# Side-chain replacements in a nanobody against a Mur ligase domain

The target is a Mur ligase C-terminal domain-containing protein from unclassified Planctomycetota.

Target sequence: MIVLDYAHTVDSMRSLKHALFENFKFNRLILILGFSQDKDLDNILKEVATVGDSIIVTRSKNPRAALPEDLCQRIEKLCYKQPVIFDNTLDAVIEAKRIATKNDLICITGSAYVAGEAMQVLKAI

Starting nanobody, numbered sequentially rather than by an antibody scheme: QVQLVESGGGLVQPGRSLRLSCAASGYSFNNLPMAWYRQAPGKQRELVASITGGGTASYADSVKGRFTISRDNGKNTVYLQMNSLKPEDTAVYYCNVFANDYWGQGTQVTVSS

Modelled complex:
């Protein structure tokens, strides 16, 4: 199962998190995360990264996208987890599908740009 | 409705161990992530350890190697085994479900000579 969402605020990310656990059955949550650099990243990541079993950080082609390395450092500091880094949405989606089993949920979120690019990738593959 | 009850806190000497328990009730659950936080006087609440529904555990550097988080899904309970306790571990310890909206009342851990 793959979920695409545009959450990019603390409140919207909290709502997404609750919806995932209330509406879907899954064994592991695989997160693909990409954000714009001028968001409240620390508080947003505290909401969503804590609940991910596997975390992939990436970026869209948007010039204001936060660097995946910066997202990784924040997640390590705040949630004590080690994300996998990809510099583009195509490779991030391919990796998530490679590691997922039938009982896993993949959630792609953090910006409309990442979600939009991920949708185009999913249509091509 | 969700209820969380922490237990197992107390006053102990440095170097000793405690095991905290947090029992969750009030809903049917199988995949909910759970965490332990702590808050010392005058400080912000901090994440100590987390465990996902899938069993992936993560720890703050200050407790890594000394604390172990675990869960028993059959009992709807999460545990924190705290070994080699230090005075810096003194705090109220809270368990949390979904990492935000469901909290217990906390259990006091005091480590003092």
């Amino acid at each position: 199962m793959i979920v695409l969402d545009y959450a990019h605020t603390v409140d919207s990310m909290r709502s997404l998190k609750h919806a995932l656990f209330e509406n879907f059955k899954f064994n592991r949550l695989i997160l693909i995360l990409g954000f714009s650099q001028d968001k409240d990243l620390d508080n947003i990541l505290k909401e969503v990264a804590t609940v991910g079993d596997s975390i992939i950080v990436t970026r869209s082609k948007n010039p204001r996208a936060a660097l995946p390395e910066d997202l990784c450092q924040r997640i390590e500091k705040l949630c004590y987890k080690q994300p996998v880094i990809f510099d583009n949405t195509l490779d991030a989606v391919i990796e998530a599908k490679r590691i997922a089993t039938k009982n896993d949920l993949i959630c792609i979120t953090g910006s409309a740009y990442v979600a939009g690019e991920a949708m185009q990738v999913l249509k091509a593959i | 409705q969700v209820q969380l009850v922490e237990s197992g806190g107390g006053l102990v000497q440095p170097g000793r161990s405690l095991r905290l328990s947090c029992a969750a009730s009030g809903y049917s659950f199988n995949n909910l992530p759970m965490a332990w936080y702590r808050q010392a006087p005058g400080k912000q609440r901090e994440l100590v350890a987390s465990i996902t529904g899938g069993g992936t555990a993560s720890y703050a550097d200050s407790v890594k190697g000394r604390f172990t988080i675990s869960r028993d899904n059959g009992k709807n309970t999460v545990y924190l085994q705290m070994n080699s306790l230090k005075p810096e571990d003194t705090a109220v310890y809270y368990c949390n479900v979904f990492a935000n909206d469901y909290w217990g009342q906390g259990t006091q851990v005091t480590v003092s000579s």

All structures and outcomes here are computed predictions, and none has been tested experimentally.

## CDR1, CDR2 and the target surface around Phe21 and Asp53

The first mutant combines Pro33Leu in CDR1 with Thr52Leu, Gly54Tyr and Tyr59Leu in CDR2, and gives a large predicted loss. In the starting design, Pro33 rests against the target's Phe21 and Val51, and Thr52 hydrogen-bonds to target Asp53, while Gly54 and Tyr59 only graze the surface. Leucine cannot make the threonine's bond, but the mutant has no reliably modelled position on the target, so the cause stays open. The starting design remains the current lead.

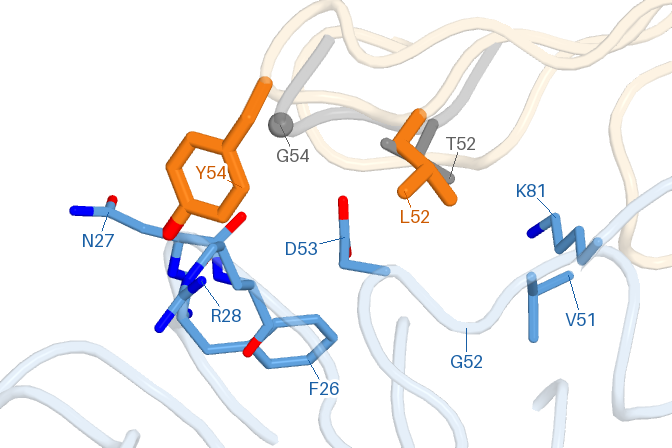
Thr52Leu and Gly54Tyr are overlaid on the earlier pose near target Asn27 and Asp53, with old side chains gray, new ones orange and target residues blue. These views use one predicted model apiece and draw its polar contacts as dashes; only those that persist from model to model count as bonds in the text.

Gly54Leu with Ser58Asp is predicted to weaken binding greatly. Ser58 lies against target Tyr80 and Lys81, and a carboxylate there may be costly to strip of water, even beside a lysine. With the docking uncertain, the leucine could equally be responsible.

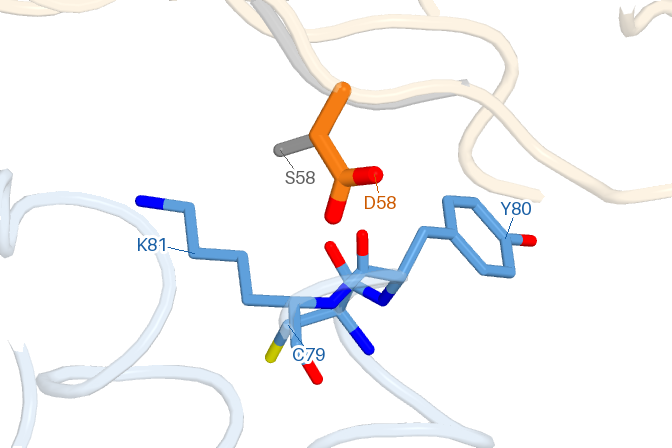
Ser58Asp is superimposed on the earlier pose beside target Cys79, Tyr80 and Lys81.

Asn31Arg, Pro33Ala, Gly53Ser and Asp101Tyr together bring a large predicted loss. The binder's Asn31 and Gly53 make only glancing contact, whereas Pro33 covers a hydrophobic patch and Asp101, in CDR3, hydrogen-bonds to target His18. No dependable complex emerges to show which replacement matters.

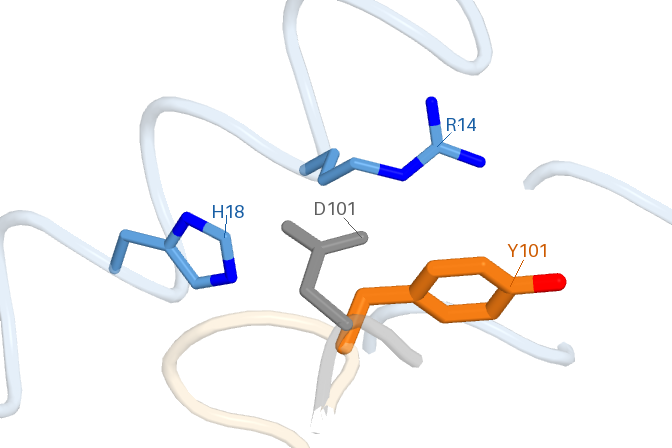
Asp101Tyr is laid over the earlier pose near target Arg14 and His18.

Pairing Thr52Lys with Tyr59Trp is predicted to weaken binding sharply. Lysine might seem a natural partner for target Asp53, but Thr52 already fits against that residue and bonds to it. A long, flexible chain may not reproduce that geometry, although the placement is unreliable and the tryptophan may contribute.

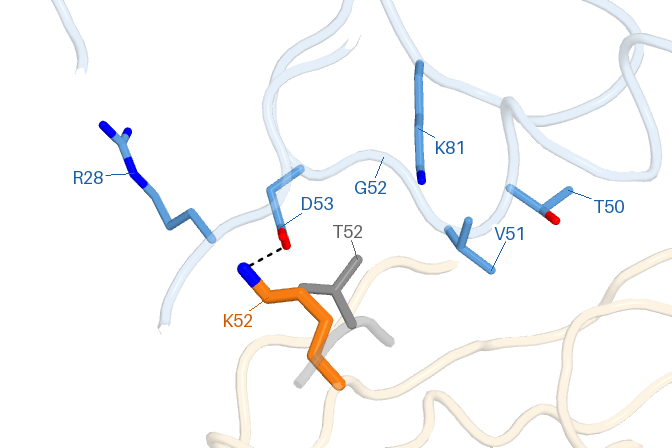
Thr52Lys is shown with target Val51, Gly52, Asp53 and Lys81.

Pro33Gly alone causes a large predicted loss. It removes the ring that meets target Phe21 and Val51, and the nanobody no longer finds a well-defined position. Proline offers both a compact nonpolar surface and a restrained backbone, and either could be what this site needs.

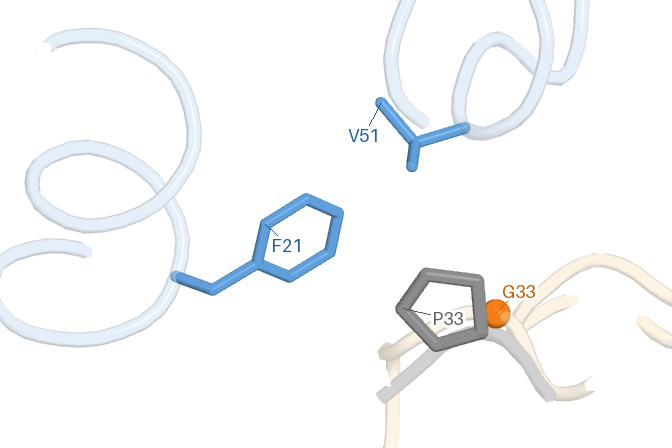
Pro33Gly is overlaid on the earlier pose against target Phe21 and Val51.

## The flanks at target His18 and Tyr80

The mutant carrying Ser58Thr and Asp101Ile shows a large predicted loss. Threonine adds a branch where Ser58 meets target Tyr80 and Lys81, and isoleucine cannot keep the side-chain hydrogen bond to target His18. Either could hurt, and the modelled complex is too uncertain to separate them.

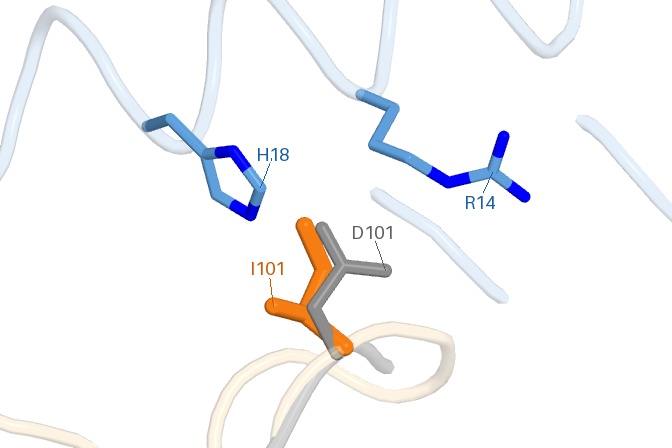
Asp101Ile is set on the earlier pose beside target Arg14 and His18.

Gly54Pro, Thr56Met, Ser58Arg and Asp101Asn are together predicted to weaken binding severely. Methionine lacks the hydroxyl through which Thr56 bonds to target Asp53, arginine brings positive charge toward target Lys81, and proline restricts the CDR2 backbone. These are only plausible costs, since the mutant does not dock convincingly.

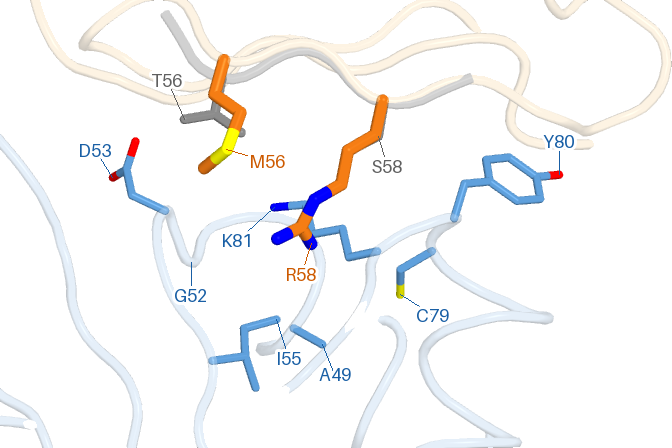
Ser58Arg and Thr56Met are superimposed on the earlier pose near target Asp53, Tyr80 and Lys81.

On its own, Asp101Phe is a predicted loss. The ring lies against target Arg14 and His18, but the hydrogen bond to His18 goes, as does the bond from the backbone of binder Phe98 to target Lys17. The added surface apparently does not repay the polar contacts.

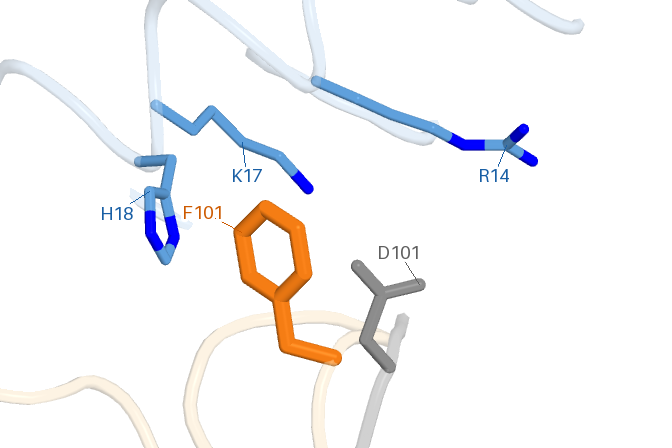
Asp101Phe is shown among target Arg14, Lys17 and His18.

Thr52Ile with Gly54Tyr produces a large predicted loss. Isoleucine keeps threonine's branched shape but has no hydroxyl for target Asp53, which suggests that the bond matters. However, tyrosine adds considerable bulk near target Asn27, and there is no trustworthy pose to distinguish the effects.

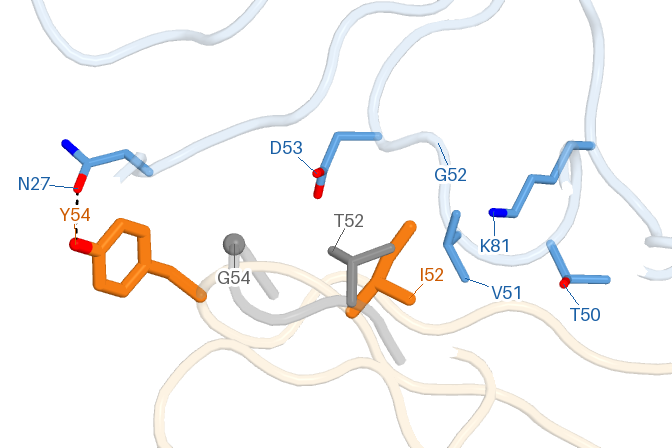
Thr52Ile and Gly54Tyr appear with target Asn27, Val51 and Asp53.

Asp101Trp is predicted to weaken binding. Like phenylalanine, it exchanges the hydrogen bond to target His18 for packing against that residue and target Arg14. New hydrogen bonds, from binder Tyr27 to target Glu22 and from the binder's Ala99 backbone to target Lys17, do not compensate. This basic patch seems to prefer a small polar partner to an aromatic one.

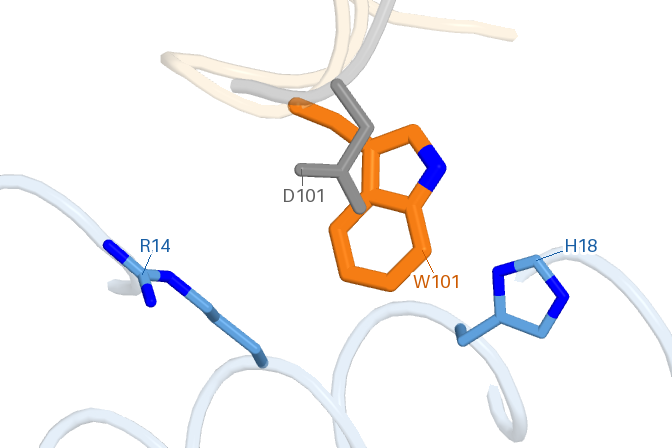
Asp101Trp is shown beside target Arg14 and His18.

Ser58Ala gives a predicted gain. Alanine keeps the contacts with target Tyr80 and Lys81, and binder Thr56 now nestles against target Asp53. The serine hydroxyl has no evident hydrogen-bond partner on the target, so a methyl probably suits this spot better. This mutant becomes the current lead.

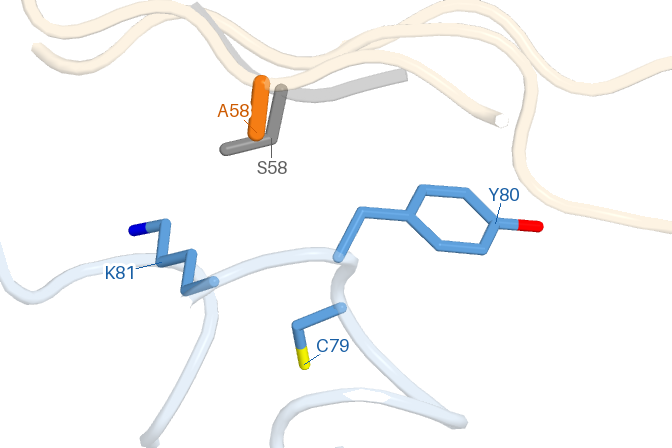
Ser58Ala is shown against target Cys79, Tyr80 and Lys81.

## CDR3 along the target helices and CDR2 beside target Asn27

Adding Gly54Asp and Asp101Glu leads to a large predicted loss. In the current lead, Asp101 forms salt bridges with target Arg14 and Lys17 and bonds to His18, but also sits near the target's acidic Glu47. A longer acid may upset that balance, while the binder's new Asp54 could repel target Asp53. The mutant's placement is too doubtful to confirm either idea.

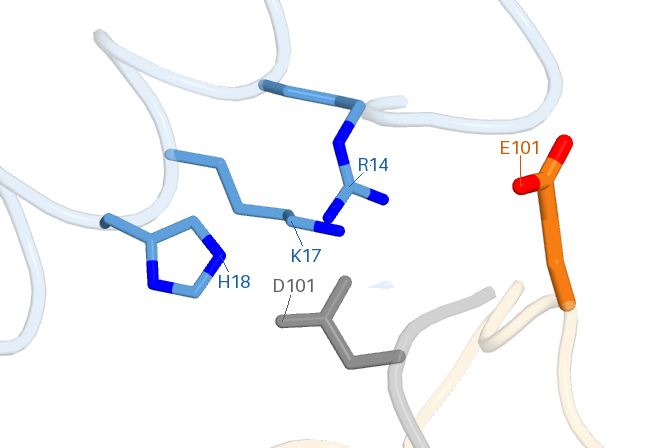
Asp101Glu is overlaid on the earlier pose near target Arg14, Lys17 and His18.

Phe98Glu with Asp101Ser is predicted to strengthen binding. Glu98 keeps the backbone bond to target Lys17 but gives up the ring's contacts with target Lys17, His18 and Phe21. The salt bridges at position 101 go too, as does the bond from binder Asn100 to target Glu47. In return, binder Ala99 settles onto Phe21, and binder Gly54 makes a backbone-to-backbone bond with target Asn27.

Relief of repulsion near target Glu47 may help, but the contacts do not fully explain the result, and neither replacement is tested alone. Both join Ala58 in the current lead.

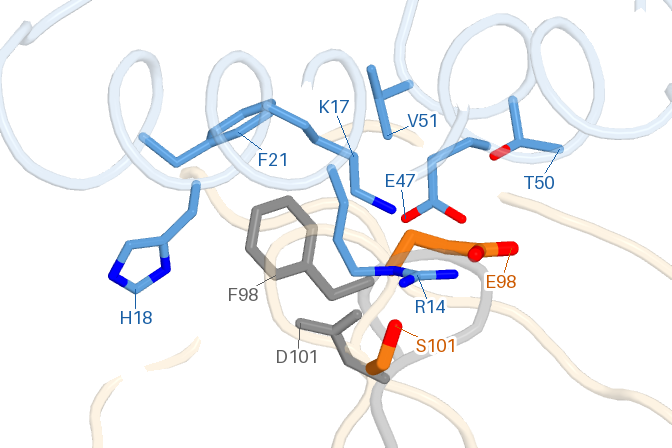
Phe98Glu and Asp101Ser appear with target Arg14, Lys17, His18, Phe21, Glu47 and Thr50.

The single replacement Gly53Glu brings a large predicted loss. Binder Gly53 only brushes target Asn27, yet with glutamate there the complex is poorly defined. The side chain may be too long for the space, or its charge unwelcome near target Asp53.

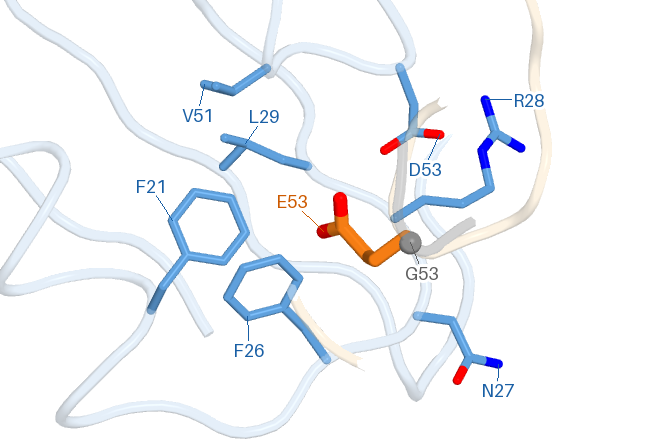
Gly53Glu is laid over the earlier pose near target Phe26, Asn27 and Asp53.

Phe29Ser, Met34Phe, Gly53Ser and Asn100Ile together yield a predicted gain. Binder Ser53 bonds to the backbone of target Asn27. Ile100 lies against target His18 and bonds to it through its own backbone, where asparagine hardly made contact. Binder positions 29 and 34 have no steady target contact before or after.

Elsewhere, the binder's Gly54 backbone bonds to target Asp53, and Ser101 meets target Arg14 and bonds to target Lys17, while binder Leu32 leaves target Phe21. Closer engagement of CDR2 and CDR3 is a plausible explanation, though no one replacement can take the credit. All four pass into the current lead.

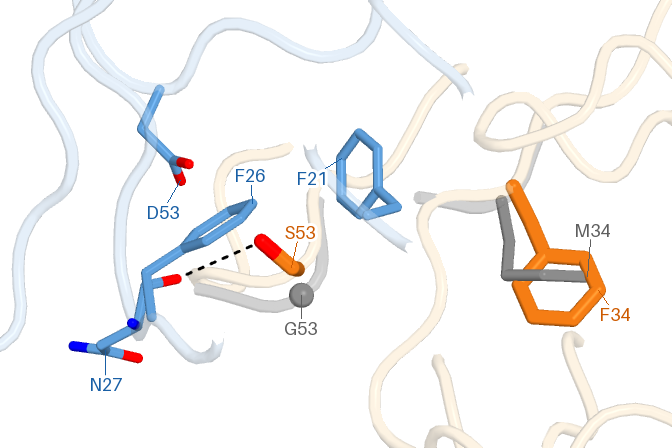
Gly53Ser and Met34Phe are shown with target Phe21, Phe26, Asn27 and Asp53.

## The hydrophobic patch and its polar borders

Pro33Lys is predicted to weaken binding greatly. It puts a flexible, charged chain where proline covers target Phe21 and Val51, and no reliable docking remains. As with glycine, the result suggests a need for proline's nonpolar ring or its rigidity.

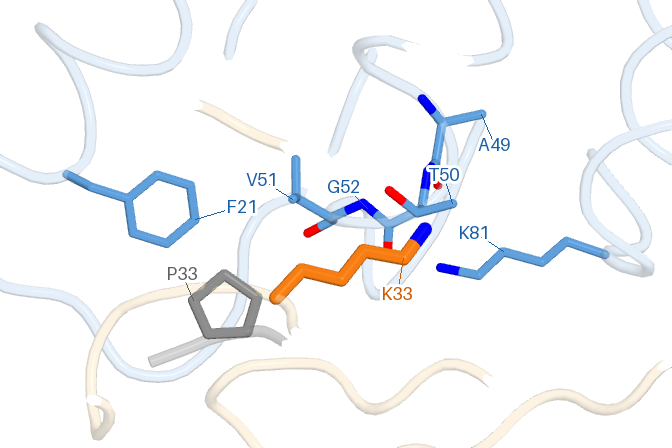
Pro33Lys is superimposed on the earlier pose near target Phe21, Thr50 and Val51.

Combining Ser53Gly, Ala58Tyr, Ile100Asn and Ser101Glu gives a large predicted loss. The two reversions give up the bonds to target Asn27 and His18. Binder Gly54 also loses its bond to Asn27, Thr56 its bond to target Asp53, and Thr52 its contact with target Val51. Tyr58 still meets target Tyr80 and Lys81. Glu101 forms salt bridges with target Arg14 and Lys17 but returns negative charge to the vicinity of target Glu47, and those bridges apparently cannot offset the wider disruption.

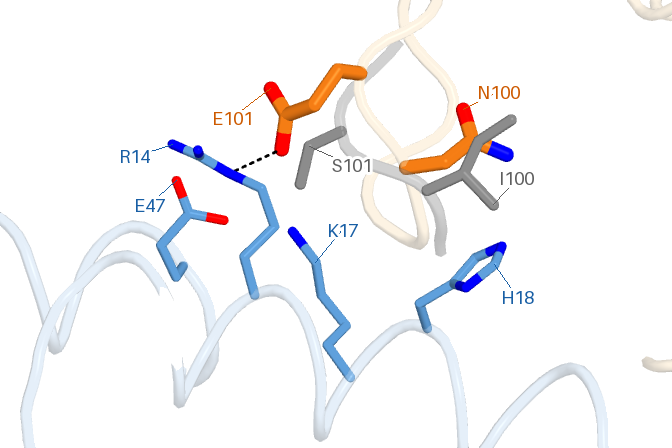
Ser101Glu and Ile100Asn appear with target Arg14, Lys17, His18 and Glu47.

Gly54His with Ser101Tyr is a predicted loss. His54 bonds to target Asn27 and contacts it along with target Arg28 and Asp53, but glycine's backbone bonds disappear. Tyr101 bonds to target Arg14 in place of serine's bonds to target Lys17 and Glu47, and binder Glu98 gains contact with target Val51. The extra packing seems worth less than the hydrogen bonds it displaces.

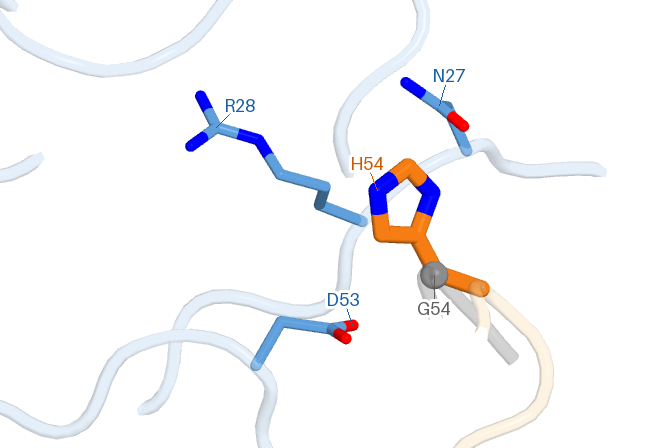
Gly54His is shown beside target Asn27, Arg28 and Asp53.

Thr52Arg, Glu98Leu, Ala99Leu and Ser101Glu are predicted to weaken binding sharply. In the current lead, Thr52 fits against target Val51 and Asp53, Glu98 bonds to target Thr50, Ala99 touches target Phe21, and Ser101 bonds to target Lys17 and Glu47. Crowding, lost hydrogen bonds and repulsion from Glu47 could all contribute, but no credible pose shows which. The current lead stands.

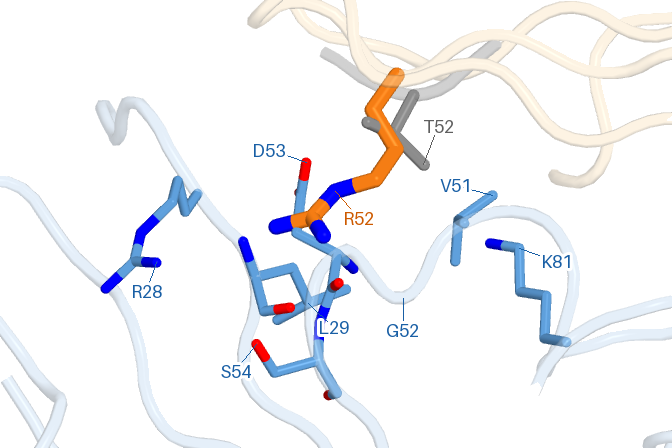
Thr52Arg is overlaid on the earlier pose near target Arg28, Val51 and Asp53.

## The whole interface

The best design overall carries Phe29Ser, Met34Phe, Gly53Ser, Ser58Ala, Phe98Glu, Asn100Ile and Asp101Ser. It shows a large predicted gain over the start, and its interface is modelled with confidence.

Final sequence: QVQLVESGGGLVQPGRSLRLSCAASGYSSNNLPFAWYRQAPGKQRELVASITSGGTAAYADSVKGRFTISRDNGKNTVYLQMNSLKPEDTAVYYCNVEAISYWGQGTQVTVSS

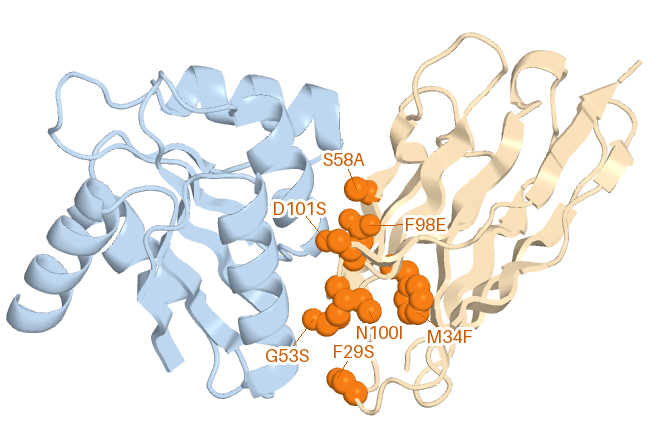
The final complex is shown with the target pale blue, the binder pale orange and the side chains that differ from the start as orange spheres.

The predictions favor compact nonpolar residues on the target's hydrophobic surfaces. Binder Pro33 covers target Phe21 and Val51, with Ala99 joining it at Phe21. At target Tyr80, alanine is preferred to serine in binder position 58, alongside the framework's Leu47 and Ala60, which are never varied.

Around target Asn27 and Asp53, they favor short hydroxyl-bearing side chains and an accessible backbone, supplied by binder Thr52, Ser53, Gly54 and Thr56. In CDR3, the favored combination has Glu98 bonding to target Thr50, Ile100 against target His18, and a small, neutral Ser101 that can bond to both Lys17 and Glu47 of the target. Most of this evidence comes from combined replacements, so it supports the set more firmly than any one member.

The clearest things to avoid are glycine or lysine at binder position 33, glutamate at 53 and aromatic rings at 101. Every mutant that enlarges position 52, 54 or 58 is also a predicted loss, though always in company with other replacements. Overall, the predictions favor a close fit and well-placed hydrogen bonds over added bulk or extra salt bridges.